Nanobody substitutions against Stage II sporulation protein E

The surface this nanobody covered on Stage II sporulation protein E, from the Terrabacteria group, took in a helix bearing acidic and aromatic side chains, the loop after it, and the neighboring C-terminal strand. All structures and binding outcomes here were computed, and none was measured.

Target: MNTDDKIKNLLIFSGTPSDSSEDFEYAEFFKNFVGKKIICGGSTASYISRELKIPIKMPNAKMSIDGLPPSFVMDGVNLVTEGVLTLSKAVEYLKTERVIGIDNPAGKLVEFLIDSDFISFVVGTGLNMNKINVLKLKSRKEIIDEIVLILQKKYSKKVSVQYIQ

Starting nanobody: QVQLVESGGGLVQAGGSLRLSCAASGFIKDVFRMRWYRQAPGKEREWVAAIFGIQDRPYYADSVKGRFTISRDNAKNTVYLQMNSLKPEDTAVYYCNVRGNQGSGIATNYWGQGTQVTVSA

The two are predicted to dock like this:
């Protein structure tokens, strides 16, 4: 295989393992993944930060214009966002093909998705607190299932998803 | 239903080697992760090593890096743990765990019953 053919791999972690004894294992996997890496969820960012000893750096504290929680910074991670609200907005952007030039966390997420060739979602089903969102009570799984379908059918992306319980 | 069977445990002197095997008794459509963990008497369960299907790369706990090697044989649906330079603190029951998908879209865990490793001083 010619190594000059660079496949753009993207890894997205959202949710925590149901068994917290697995946190270190998943964090090490995340750390060593070859490609771009995104975390969607505060609890997810917290355990990765703890296990890898990489601090979560606060942004200049301001809610984004579109009512989304702000993104954060972690060394070695391309984007750290809130979970279900940001993922839900990404669904809207993907459906309406608003995929370039949107300056909010969901817009940034969508740009990474569109720029990538192979996208891997690792989705924890750990102690998810019930979260109220504007899309009622859609689960993280339902939102991510929808994103995966849209990426595969509308954008012809190669997508892998693993829901871990 | 799928069961995992570990083998290869035993008694070995410090500095020795053992190779553990973990074979599935049935079909798992999509293997997301294969791992080894261990539990010593009176202690909490400890992750040892894993292979994730994504990029198929091995990962190790700090306590075993450089001494243990995890590998798999896709044709036999089997995962191995080569343990070199064994120490008395490696004494534990070693368990295999596979997280995989039977076609439902949701990965589930399959566990083995464990194999005893005892390292004498």

Numbering is sequential along each chain, rather than by an antibody scheme. Each step was compared with the parent, meaning the best design up to then.

Step 1 put aspartate in place of Gly105 in the binder's CDR3. The starting design had no reliable pose, so the glycine had no assignable contacts. Taken on its own, the substitution appeared to favor predicted binding greatly, and it was kept. Asp105 formed a salt bridge with the target's Lys141 and rested against Tyr163, despite the like charge of Asp145 nearby. Charge pairing may have helped, as may stiffening the loop by removing a glycine.

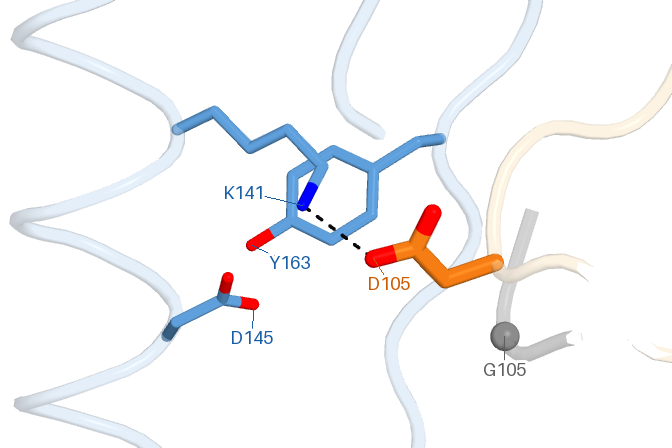
Aspartate in place of Gly105 near Lys141, Asp145 and Tyr163, with the old side chain gray, the new one orange and target residues blue. In every panel, a dashed line is a polar contact in that particular model; the text follows the consensus of the predictions, so the two can differ.

Step 2 tried arginine in place of Asp30, a CDR1 residue with no consistent target contact. After this substitution, predicted affinity was far lower, and the parent stayed. The complex lost its reliable pose, which the contacts did not explain.

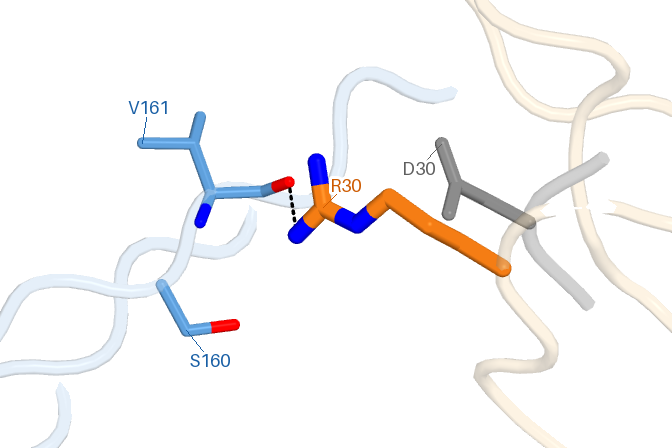
Arginine in place of Asp30, with the target's Ser160 and Val161.

Step 3 put leucine in place of Phe32, whose CDR1 ring lay against the target's Tyr26, Val122, Gln162 and Ile164. Had it been adopted, the target would have been held far more weakly, by prediction. No dependable pose remained, perhaps because leucine could not fill the space between helix and strand as the ring did.

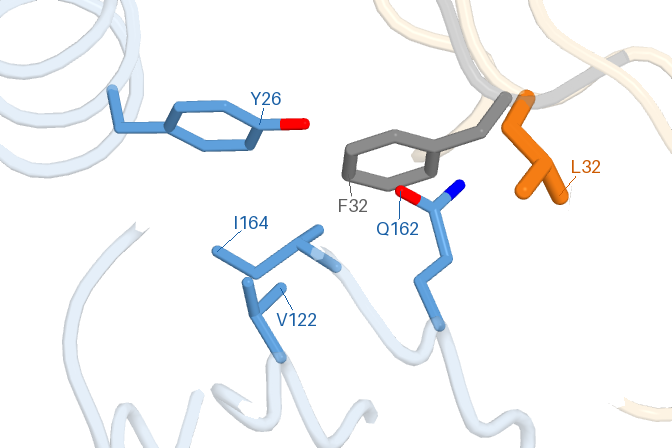
Leucine in place of Phe32, with the target's Tyr26, Val122, Gln162 and Ile164.

Step 4 tried arginine in place of Thr108, which grazed the target's Gln165 from CDR3. Put simply, the modelled binder stuck less tightly, and the substitution was dropped. The long arginine found no lasting partner.

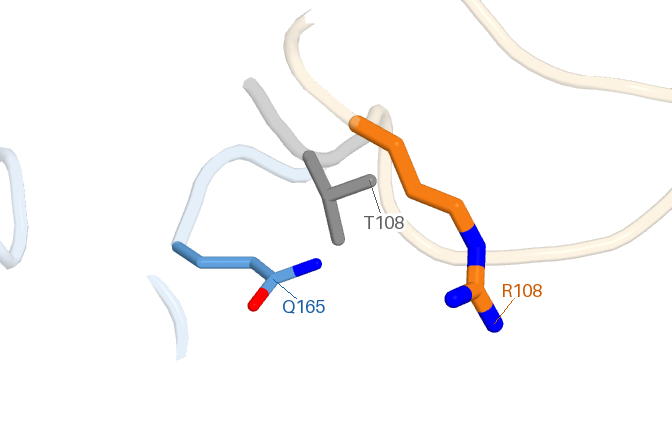
Arginine in place of Thr108, with the target's Gln165.

Step 5 paired that same Arg108 with lysine in place of Arg99, also in CDR3. Arg99 had a salt bridge to the target's Glu22, a hydrogen bond to Tyr26 and contact with Ile164. The predicted change in binding was an increase, and both were carried forward. Lys99 kept the Glu22 and Tyr26 interactions and bonded to the backbone of Gln165, while the binder's Ala107 settled against Ile164. Since Arg108 alone had hurt, the lysine probably made the difference, its smaller tip perhaps letting CDR3 fit the strand better.

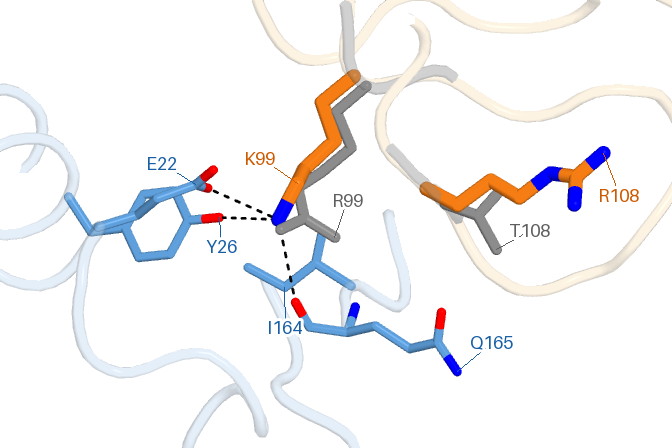
Lysine in place of Arg99 and arginine in place of Thr108, with the target's Glu22, Tyr26, Ile164 and Gln165.

Step 6 put leucine in place of Gly53, a CDR2 residue without a persistent target contact. By itself, it appeared to favor computed binding, and it joined the parent. Leu53 made no steady contact either, though the binder's Lys99 now touched the target's Ile164. The effect was presumably indirect, through loop shape.

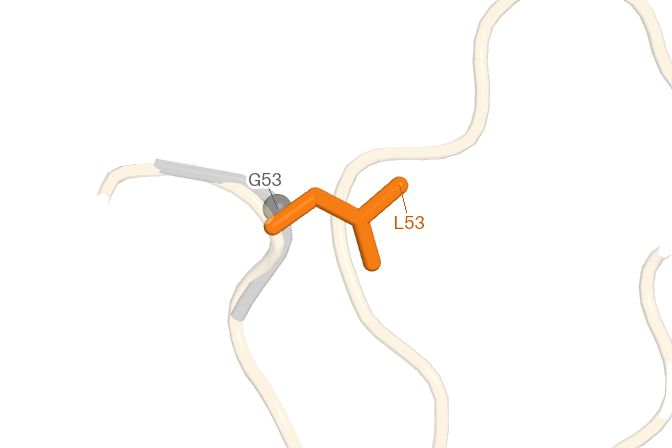
Leucine in place of Gly53, with no target residue close enough to draw.

Step 7 combined methionine in place of Arg33, lysine in place of Arg35 and aspartate in place of Asn109. Both arginines formed salt bridges with the target's Glu22 and Glu25, and Asn109 hydrogen-bonded to Glu22. Afterward, predicted affinity was lower, so none was kept. Met33 leaned on Tyr26, Lys35 paired only with Glu22, and Asp109 brought a negative charge beside that glutamate. The set probably suited this acidic patch poorly, though no single substitution could be blamed.

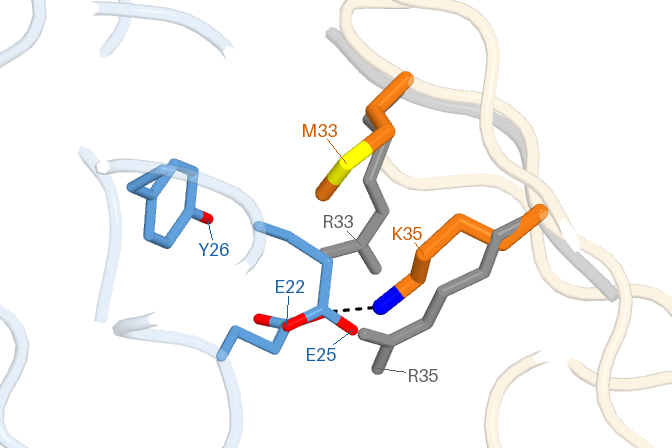
Lysine in place of Arg35 and methionine in place of Arg33, with the target's Glu22, Glu25 and Tyr26.

Step 8 put glutamine in place of Arg35, valine in place of Phe52 and tryptophan in place of Asn109. Besides the polar contacts just described, this involved Phe52's packing against the target's Glu25, Tyr26 and Phe29. Were these adopted, the expected grip would be far weaker, so the parent stood. No reliable pose emerged, plausibly because charge pairing, aromatic packing and a hydrogen bond were disturbed together.

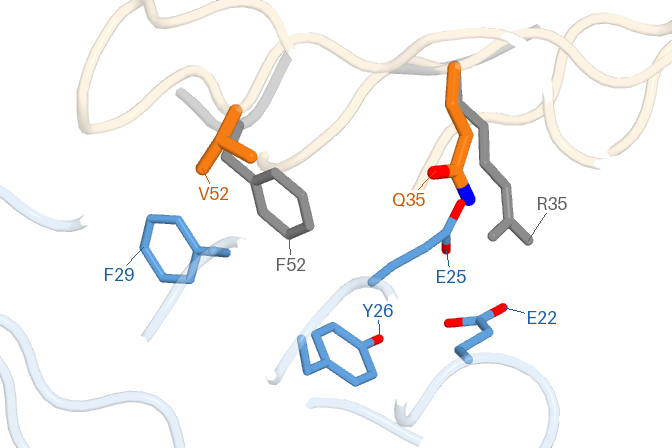
Valine in place of Phe52 and glutamine in place of Arg35, laid onto the earlier design's pose, with the target's Glu22, Glu25, Tyr26 and Phe29.

Step 9 tried alanine in place of Leu53, which had no regular target partner. In short, the modelled binder stuck about as before, and leucine stayed. Alanine also lacked steady contact, suggesting that replacing glycine had mattered more than adding bulk.

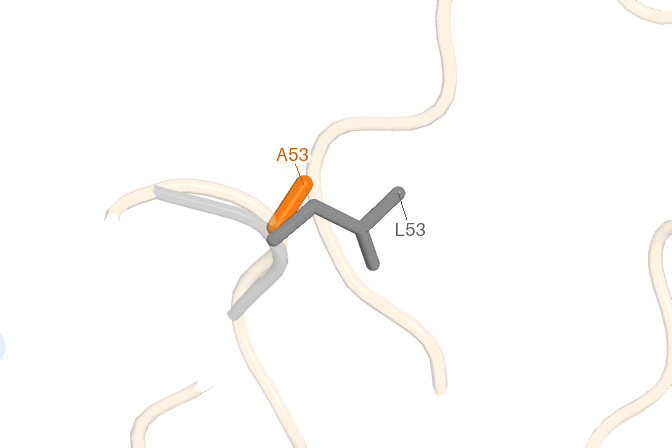
Alanine in place of Leu53, with no target residue close enough to draw.

Step 10 combined tyrosine in place of Phe52, serine in place of Asp105 and methionine in place of Arg108. The old residues had touched, respectively, the target's helix, Lys141 and, lightly, Gln165. The computed change in binding was essentially none, and the parent remained. Tyr52 kept only Phe29, Ser105 brushed Lys141 and Tyr163, and Met108 skimmed Gln165. The Lys141 salt bridge thus seemed dispensable, unless another substitution offset its loss.

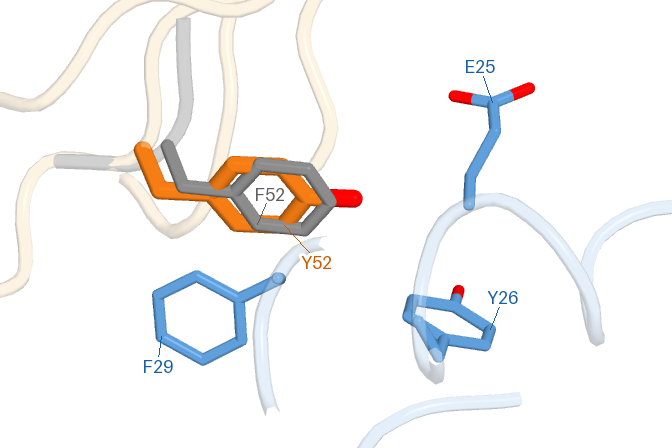
Tyrosine in place of Phe52, with the target's Glu25, Tyr26 and Phe29.

Step 11 put threonine in place of Asp30, leucine in place of Phe32 and tyrosine in place of Phe52. Asp30 had grazed the target's Gln162, Phe32 had spanned helix and strand, and Phe52 had covered the helix. Taken together, they appeared to disfavor predicted binding and were discarded. Tyr52 hydrogen-bonded to Glu25 and Thr30 still grazed Gln162, but Leu32 retained only Gln162. Given step 3, leucine was the likeliest cause.

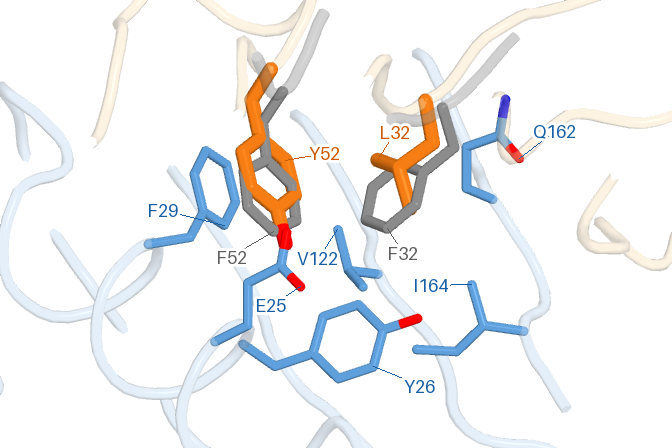
Tyrosine in place of Phe52 and leucine in place of Phe32, with the target's Glu25, Tyr26, Phe29, Val122, Gln162 and Ile164.

Step 12 tried proline in place of Asp105 and valine in place of Ala107. Asp105 paired with the target's Lys141, while Ala107 made backbone hydrogen bonds with Tyr163 and Gln165 and touched Ile164. After these substitutions, modelled affinity was lower, and neither was kept. Val107 preserved those contacts, but Pro105 had no salt bridge and the binder's Lys99 lost Ile164. Proline's rigidity or valine's branching may have strained the loop.

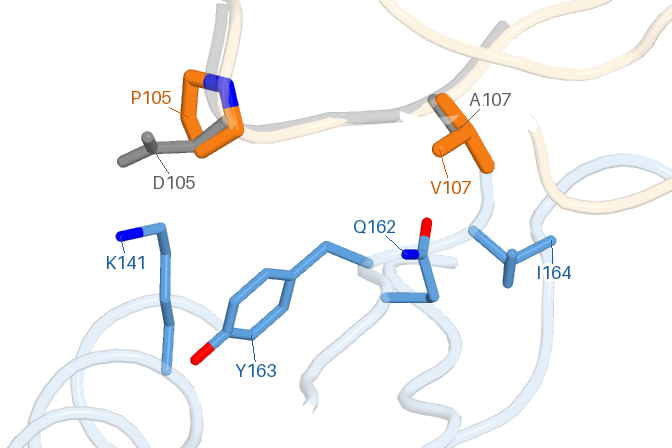
Valine in place of Ala107 and proline in place of Asp105, with the target's Lys141, Gln162, Tyr163 and Ile164.

Step 13 put tyrosine in place of Phe32, which still touched the target's Tyr26, Val122, Gln162 and Ile164. If it were adopted, the predicted hold would be far weaker, so phenylalanine stayed. Tyr32 bonded to the backbone of Tyr163 but lost Tyr26, Val122 and Ile164. This largely nonpolar site apparently had no room for an added hydroxyl.

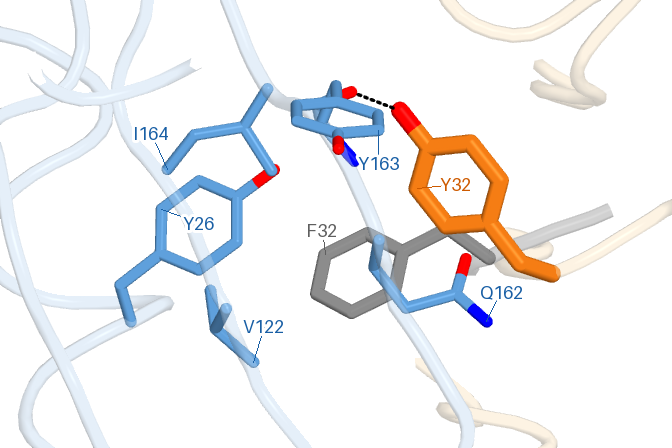
Tyrosine in place of Phe32, with the target's Tyr26, Val122, Gln162, Tyr163 and Ile164.

Step 14 combined phenylalanine in place of Arg57, which brushed the target's Asn32 and Val34, with isoleucine in place of Asn109, which bonded to Glu22. Put plainly, the binder was predicted to stick less tightly, and the pair was dropped. Phe57 lay against the target's Phe29 and Asn32, but the binder's Tyr59 lost those same partners, and Ile109 had no lasting contact. The new ring may simply have displaced its neighbor while a hydrogen bond was lost.

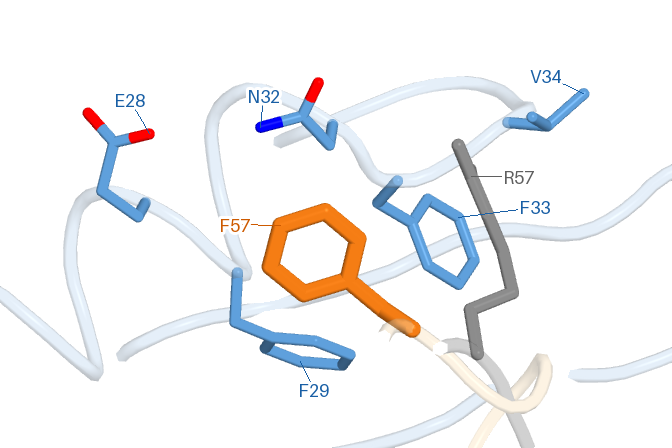
Phenylalanine in place of Arg57, with the target's Glu28, Phe29, Asn32, Phe33 and Val34.

Step 15 put valine in place of Arg33, phenylalanine in place of Tyr59 and glutamine in place of Asn101. Arg33 had paired with the target's Glu22 and Glu25, Tyr59 had touched Phe29 and Asn32, and Asn101 had no steady partner. Predicted binding showed an increase, and all three were kept. Val33 made no consistent contact, Phe59 extended its packing to Glu28, and Gln101 grazed Gln162. The binder's Asp30, Tyr37 and Arg108 gained hydrogen bonds to Gln162, Glu25 and Gln165, respectively. The credit could not be divided, but Arg33's salt bridges were evidently not essential.

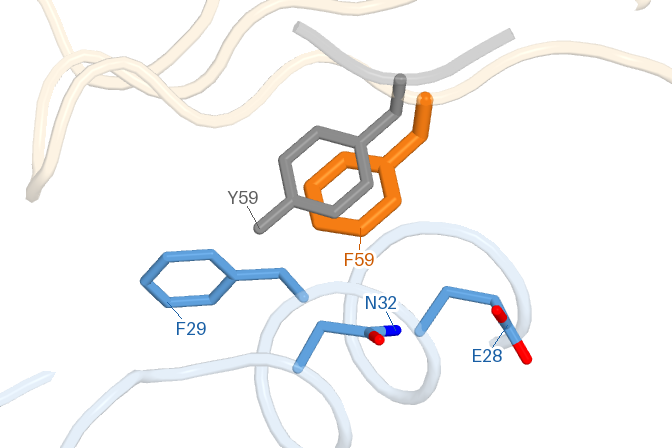
Phenylalanine in place of Tyr59, with the target's Glu28, Phe29 and Asn32.

Step 16 again tried arginine in place of Asp30, whose backbone now bonded to the target's Gln162. On its own, it appeared roughly neutral for computed binding, and aspartate stayed. Arg30 kept that bond and added one to the backbone of Val161. The contrast with step 2 suggested that tolerance here depended on the rest of the binder.

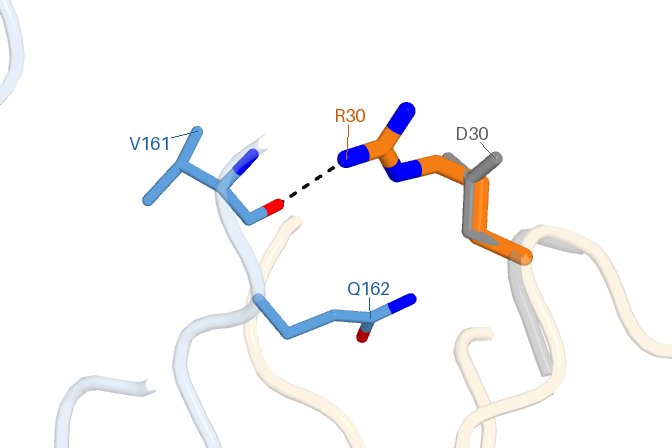
Arginine in place of Asp30, with the target's Val161 and Gln162.

The best design came from step 15 and carried Val33, Leu53, Phe59, Lys99, Gln101, Asp105 and Arg108. It had a confidently modelled interface and far better predicted binding than the start.

Final nanobody: QVQLVESGGGLVQAGGSLRLSCAASGFIKDVFVMRWYRQAPGKEREWVAAIFLIQDRPFYADSVKGRFTISRDNAKNTVYLQMNSLKPEDTAVYYCNVKGQQGSDIARNYWGQGTQVTVSA

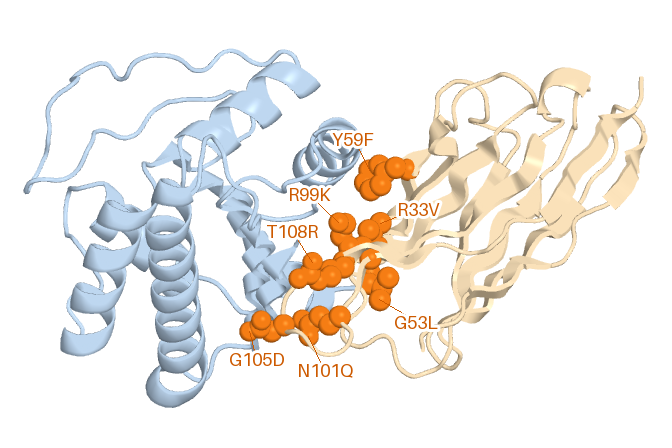
The whole final complex, with the target pale blue, the binder pale orange and side chains that differ from the start as orange spheres.

Overall, the predictions favored phenylalanine at binder position 32, between the target's Tyr26, Val122 and Ile164, with further rings at 52 and 59 against Phe29. They favored meeting the target's Glu22 and Glu25 with the binder's Arg35, Lys99 and Asn109, although 35 and 109 were only varied alongside other positions. Along the target's C-terminal strand, the preferred arrangement had a small Ala107 pairing backbone to backbone, with aspartate or possibly serine at 105 near Lys141. At binder position 53, either leucine or alanine served.

The predictions argued against leucine or tyrosine at 32 and glycine at 53 or 105. Less certainly, they disfavored an acid beside the target's Glu22, a small side chain at 52, and proline at 105 combined with valine at 107.